Substitutions in a minibinder directed at hydroxyacylglutathione hydrolase

The surface of hydroxyacylglutathione hydrolase covered by this 69-residue minibinder consisted mostly of loops, where histidines and acidic residues lay among aromatic side chains, together with a basic patch of arginine and lysine. All structures and changes in binding described here were computed, and none was measured.

Target sequence: MSITVYQFPCLSDNYGYLVRDDATGLAACIDTPDAKVILGELDKLGWKLALILNTHWHADHAGGNEEIKAATGCEVVGPAEVERLSPVDRKVSGGDTVTLGETTFQVIESGGHTLQHVAFYSAPDHTAFVGDTLFALGCGRMFEGTAPQFWDSLQRLAALPDDTRVYCAHEYTASNARFALSVDPDPAVKARTDEIFDKRSRDEWTVPSTIGIEKATNPFLRAPVLRPGLAPHEAFAAIRTAKDNFKG

Starting binder sequence: MVEVDGEDWEFIAYALGAGPPADKQRAADLLYDFMRSIGYEDLPPRDPSEITPEAFEEYEEVYHRYRRR

The starting binder engaged this surface mainly through helix 1. Its Glu7 formed salt bridges with target Arg141, Arg240 and Lys243, and its Asp8 and Phe11 also met Arg141. Binder Gly6 and Glu10 hydrogen-bonded to target Tyr172, while binder Tyr14 lay against target Trp57, His58, Phe143 and Glu144. From helix 3, binder His64 and Arg68 reached target Ser12. Each step introduced substitutions into the best binder so far, termed the reference, and was compared with it.

(1) The Tyr14His+Glu60Ala variant was predicted to bind about as strongly as the reference. In helix 1, the smaller His14 ring stayed against target Phe143 and Glu144, left Trp57, and replaced packing on His58 with a hydrogen bond. Binder Glu10 and Phe11 gained contact with target Phe143, and binder Ala18 with target Trp57, but binder Glu7 lost its salt bridge to target Arg141. Position 60, in helix 3, made no lasting target contact in either form. The gains and losses may have cancelled, and the starting design remained the reference.

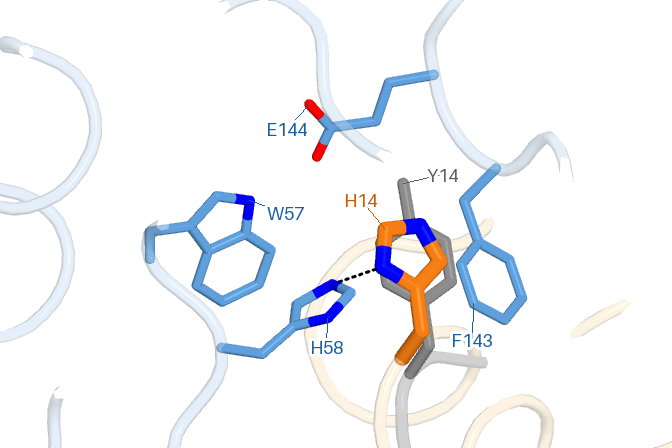
Tyr14His is shown with the old side chain in gray, the new one in orange, and target Trp57, His58, Phe143 and Glu144 in blue. The close-ups each come from a single predicted structure, whose polar contacts are dashed; the description keeps to bonds found in a majority of the models.

(2) Upon Glu10Asp+His64Leu, the complex was predicted to form far less readily. Binder Glu10 had hydrogen-bonded to target His170 and Tyr172, and binder His64 to target Ser12. The variant could not be placed reliably, so its contacts were unknown. Aspartate has a shorter reach and a leucine side chain cannot hydrogen-bond, so either substitution could have been responsible. Neither was kept.

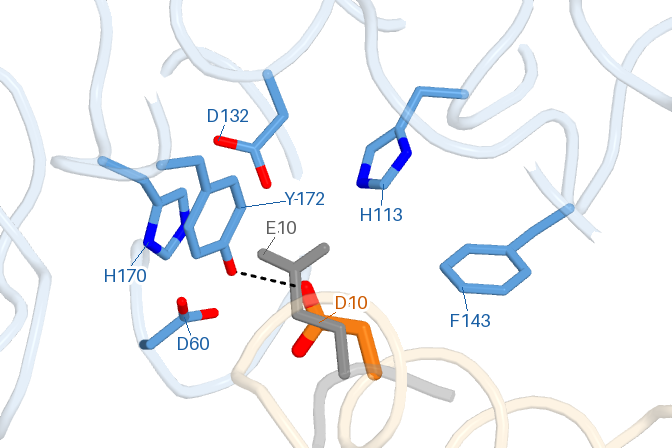
Glu10Asp is shown among target Asp60, His113, Asp132, Phe143, His170 and Tyr172.

(3) Given Glu7Tyr+Glu10Leu, predicted binding dropped steeply. The pair removed the charge through which binder Glu7 had met the target's basic patch, along with the polar group that had linked binder Glu10 to target His170 and Tyr172. No dependable arrangement of the complex emerged. Helix 1 may have needed these polar anchors, although their roles were not separated, and the variant was discarded.

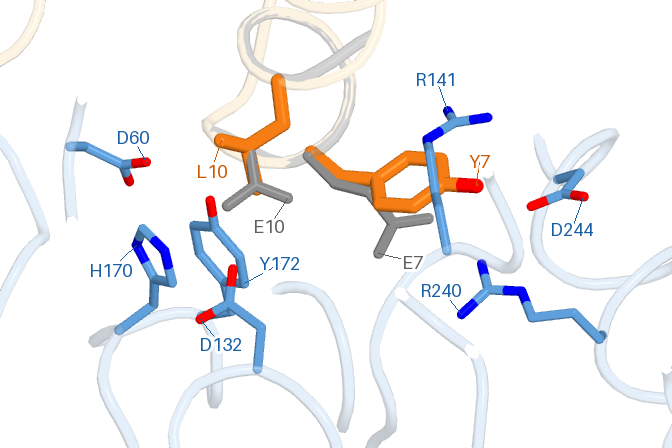
Glu7Tyr+Glu10Leu is overlaid on the earlier design's pose, near target residues including Arg141, His170, Tyr172 and Arg240.

(4) The Glu10Trp+Arg67Asp variant was expected to bind much less strongly, and its position on the target was uncertain. Binder Glu10 had occupied a polar site where a bulky indole would plausibly fit poorly. Binder Arg67, in helix 3, had only grazed target Ser12 and Asp13, but an aspartate there might have been repelled by Asp13. The reference was unchanged.

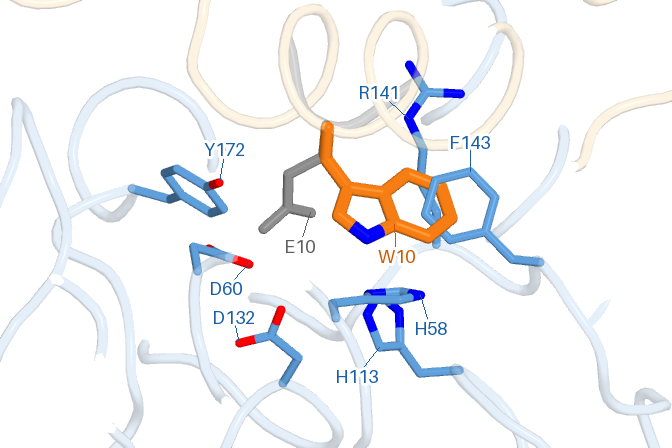
Glu10Trp is superimposed on the earlier design's pose, among target residues including His58, Asp60, Asp132, Phe143 and Tyr172.

(5) Upon Glu10Gln+Glu60Ala, the modelled complex formed about as readily as before. Binder Glu10 had sat close to the like charges of target Asp60 and Asp132. Neutral Gln10 instead hydrogen-bonded to target Asp60, but gave up the bonds to His170 and Tyr172 and the packing against Tyr172. Relief of repulsion may have been offset by those losses. Binder position 60 again formed no stable contact, and the pair was not retained.

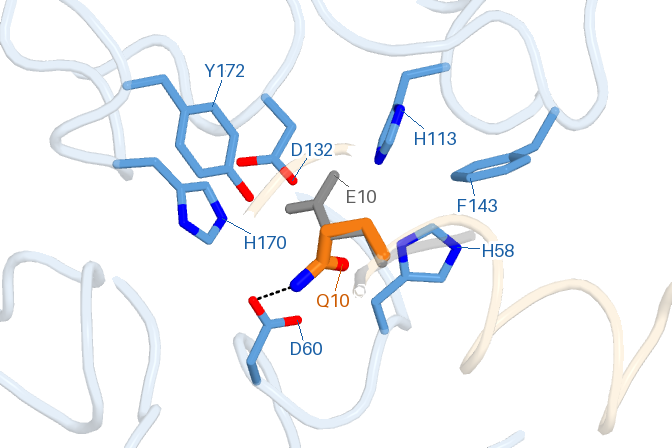
Glu10Gln is shown with nearby target residues, including Asp60, Asp132, His170 and Tyr172.

(6) With Tyr14His+Gly17Ala, computed binding rose. Binder His14 again hydrogen-bonded to target His58 and lay against Phe143 and Glu144. Further along helix 1, Ala17 rested on target Trp57, where glycine had made no persistent contact. Binder Glu7 gained packing against target Tyr172, and binder Glu10 and Phe11 against target Phe143. However, Glu7 lost its salt bridge and backbone hydrogen bond to target Arg141, and binder Asp5 its bond to target Ser175. Comparison with step 1 suggested that the added methyl group helped, perhaps by covering the tryptophan that Tyr14 had vacated, though the variants also differed at position 60. This design became the reference.

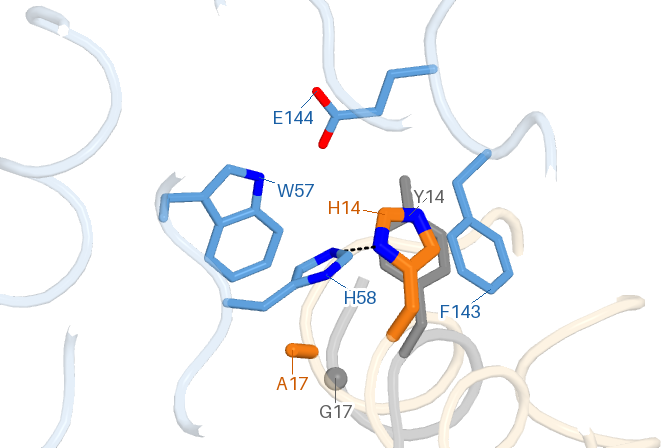
Tyr14His+Gly17Ala is shown beside target Trp57, His58, Phe143 and Glu144.

(7) The Gly6Ile+Ala18Tyr variant was predicted to bind far more weakly. The backbone of binder Gly6 had hydrogen-bonded to target Tyr172, and binder Ala18, in the loop after helix 1, had touched target Trp57. Larger side chains at these close approaches may have pushed the helix away, but no trustworthy placement was available to confirm this. Both substitutions were dropped.

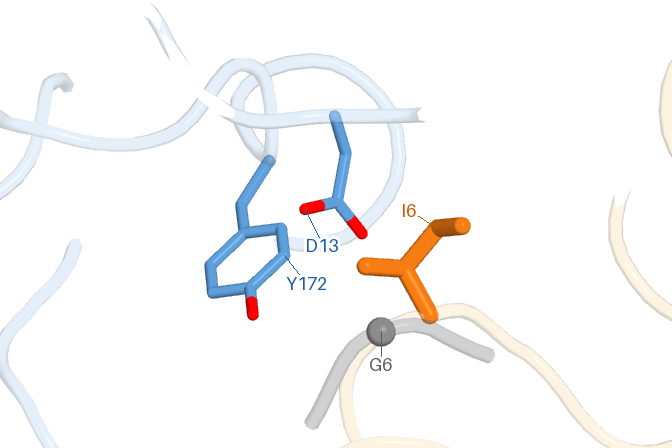
Gly6Ile is shown near target Asp13 and Tyr172.

(8) Upon the reversion His14Tyr, the complex was computed to form less readily. Tyrosine kept contact with target Phe143 but lost the hydrogen bond to His58 and the packing against Glu144. Binder Asp5 and Glu7 regained their original polar bonds, whereas binder Phe11, Ala18 and His64 lost contact with target Phe143, Trp57 and Leu11, respectively. This single substitution showed that histidine was favored when Ala17 was present, probably because its compact polar ring let neighboring residues settle onto the target. His14 was retained.

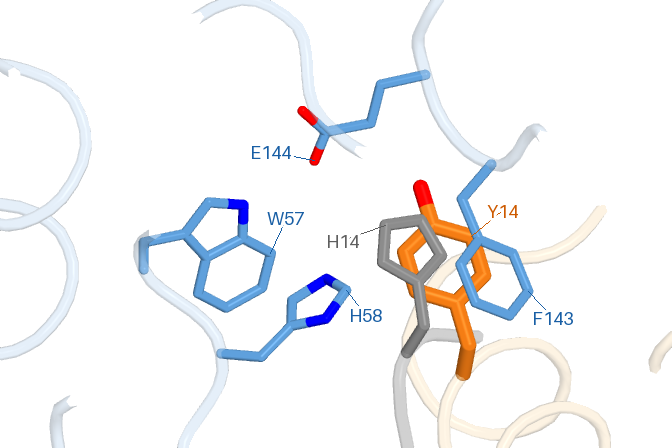
His14Tyr is shown with target Trp57, His58, Phe143 and Glu144.

(9) Given Glu10Gln alone, predicted binding increased. Binder Gln10 traded contacts with target His170 and Tyr172 for a hydrogen bond to Asp60 while staying against Phe143, and binder His14 gained packing on target His58. Removing a negative charge beside target Asp60 and Asp132 probably helped. The substitution had brought no gain in step 5, where it accompanied Glu60Ala in a binder lacking His14 and Ala17, so its benefit appeared to depend on context. The variant became the reference.

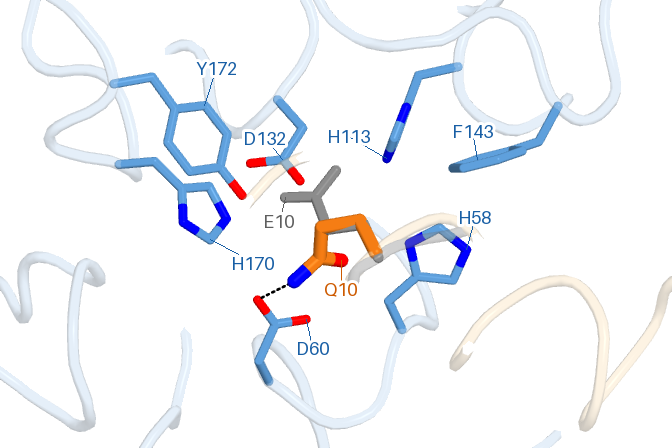
Glu10Gln is shown among target residues including His58, Asp60, Asp132 and Phe143.

(10) The Gly6Trp+His14Asn variant was expected to bind far less strongly, and it adopted no well-defined position on the target. Tryptophan added bulk where the binder backbone had met target Tyr172, while asparagine removed the ring that had lain against target His58, Phe143 and Glu144. Crowding, lost packing or both could have explained the result, and the reference stood.

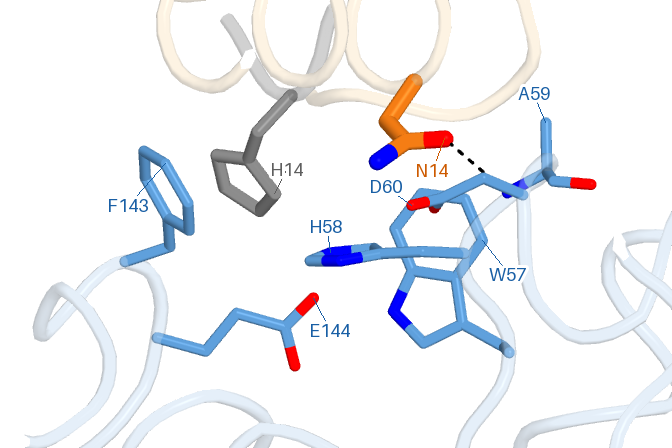
His14Asn is shown with target Trp57, His58, Ala59, Asp60, Phe143 and Glu144.

(11) Upon Gln10His+His14Asn, the modelled complex formed much less readily, and new contacts could not be assigned. The stiffer histidine may have failed to reproduce the bond from binder Gln10 to target Asp60, while Asn14 again offered no ring for packing. Because His14Asn was shared with step 10, the effect of His10 itself remained unclear. Neither was carried forward.

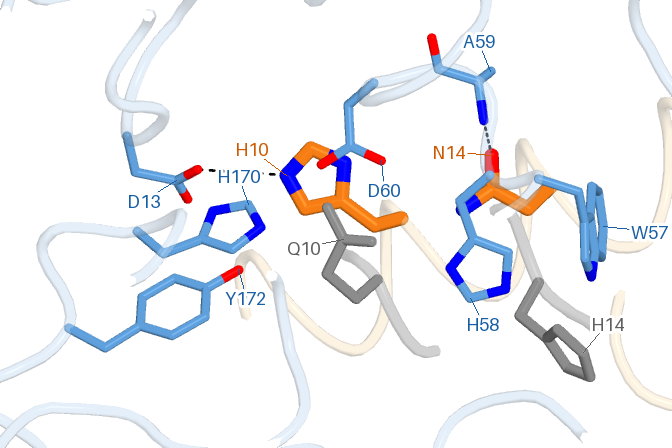
Gln10His+His14Asn is shown near target residues including Trp57, His58, Asp60, His170 and Tyr172.

(12) With His64Val, computed binding fell sharply. Binder His64 had packed against target Leu11 and Ser12 and hydrogen-bonded to both the side chain and backbone of Ser12. Short, nonpolar valine could not supply those bonds, and the variant had no reliable placement. The size of the loss from this substitution alone suggested that His64 anchored helix 3, and the histidine was kept.

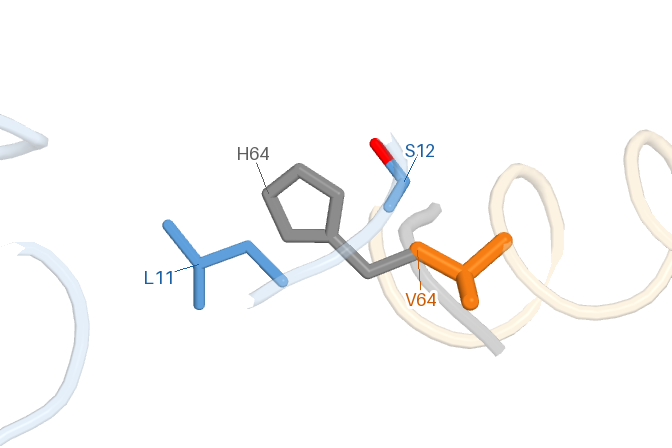
His64Val is shown beside target Leu11 and Ser12.

(13) The Glu57Arg+Glu60Ala variant was predicted to bind more strongly. Neither helix 3 position touched the target consistently before or after, so the contacts did not explain the gain. The less negative charge might have altered long-range electrostatics or the stability of the helix. Glu60Ala had appeared in pairs without net effect in steps 1 and 5, but neither substitution was tested alone. Both entered the reference.

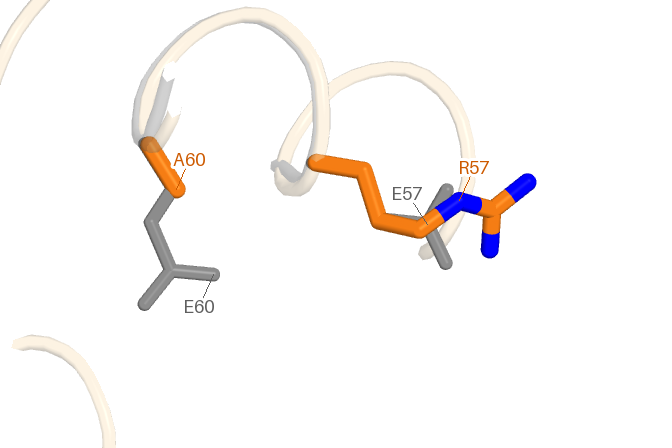
Glu57Arg+Glu60Ala is shown with no target residue near enough to be drawn.

(14) Upon His14Asn+Arg68Leu, the complex was expected to form far less readily. Binder Asn14 kept its hydrogen bond and packing with target His58 and reached Trp57, but lost Phe143 and Glu144. In helix 3, Leu68 still touched target Ser12 but lacked arginine's hydrogen bond to the Leu11 backbone. Binder Asp8 gained a salt bridge to target Arg141, while binder Glu7 lost its bridge to target Arg240 and binder Gln10 left target Phe143. Preserving the bond to His58 was apparently insufficient, though the loss could not be assigned to either substitution. The pair was rejected.

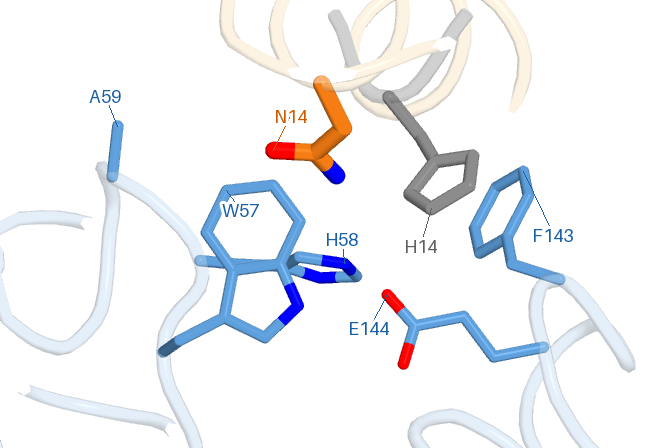
His14Asn is shown among target Trp57, His58, Ala59, Phe143 and Glu144.

(15) Given Phe11Gln+His64Val, predicted binding dropped greatly, leaving the geometry of the complex unresolved. Glutamine removed the helix 1 ring that had rested on target Arg141 and Phe143, and valine again removed hydrogen bonding to target Ser12. His64Val alone had produced a large loss in step 12, so the cost of Phe11Gln could not be judged. Neither was kept.

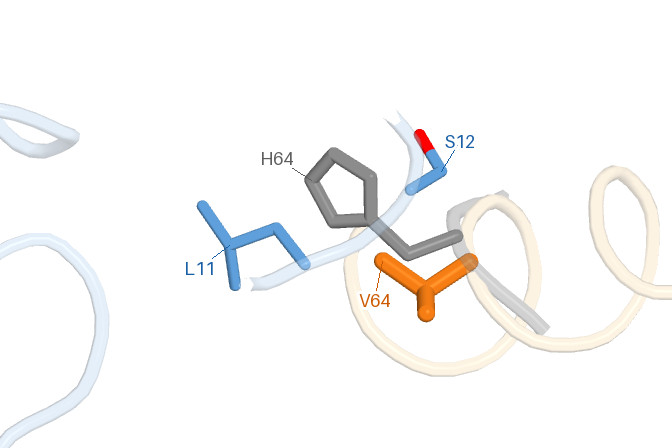
His64Val is laid onto the earlier design's pose beside target Leu11 and Ser12.

The best design overall came from step 13 and carried Glu10Gln+Tyr14His+Gly17Ala+Glu57Arg+Glu60Ala. It was predicted to bind far more strongly than the starting binder, with a confidently modelled interface.

Final binder sequence: MVEVDGEDWQFIAHALAAGPPADKQRAADLLYDFMRSIGYEDLPPRDPSEITPEAFREYAEVYHRYRRR

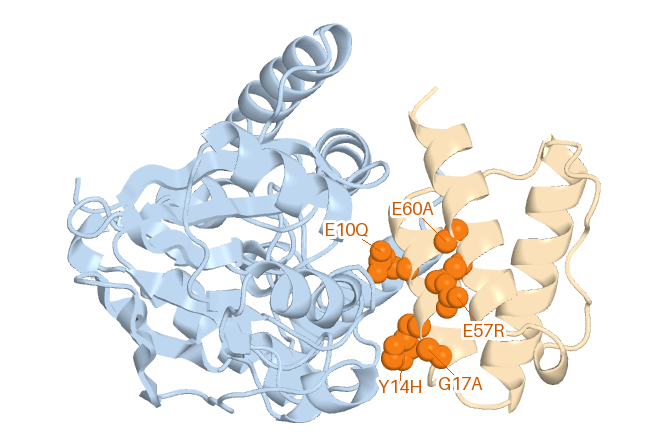
The whole final complex is shown with the target in pale blue, the binder in pale orange, and side chains that differ from the start as orange spheres.

Taken together, the predictions favored an interface carried by helix 1 and supported by helix 3. At binder position 14, they favored a histidine that bonded to target His58 and packed against Phe143 and Glu144, accompanied by a small Ala17 on target Trp57. In that setting, position 10 was best served by a neutral amide beside target Asp60 and Asp132. Position 64 called for histidine over valine, probably for its hydrogen bonding to target Ser12, and Arg57 with Ala60 was favored without direct contact.

The favored design also retained acidic Glu7 facing target Arg240 and Lys243, aromatic Phe11 on target Arg141 and Phe143, and Arg68 bonded to the target Leu11 backbone, although these were varied only in pairs. With the same caveat, the predictions argued against bulky residues at binder positions 6 and 18, asparagine at 14, and aspartate, leucine, tryptophan or histidine at 10.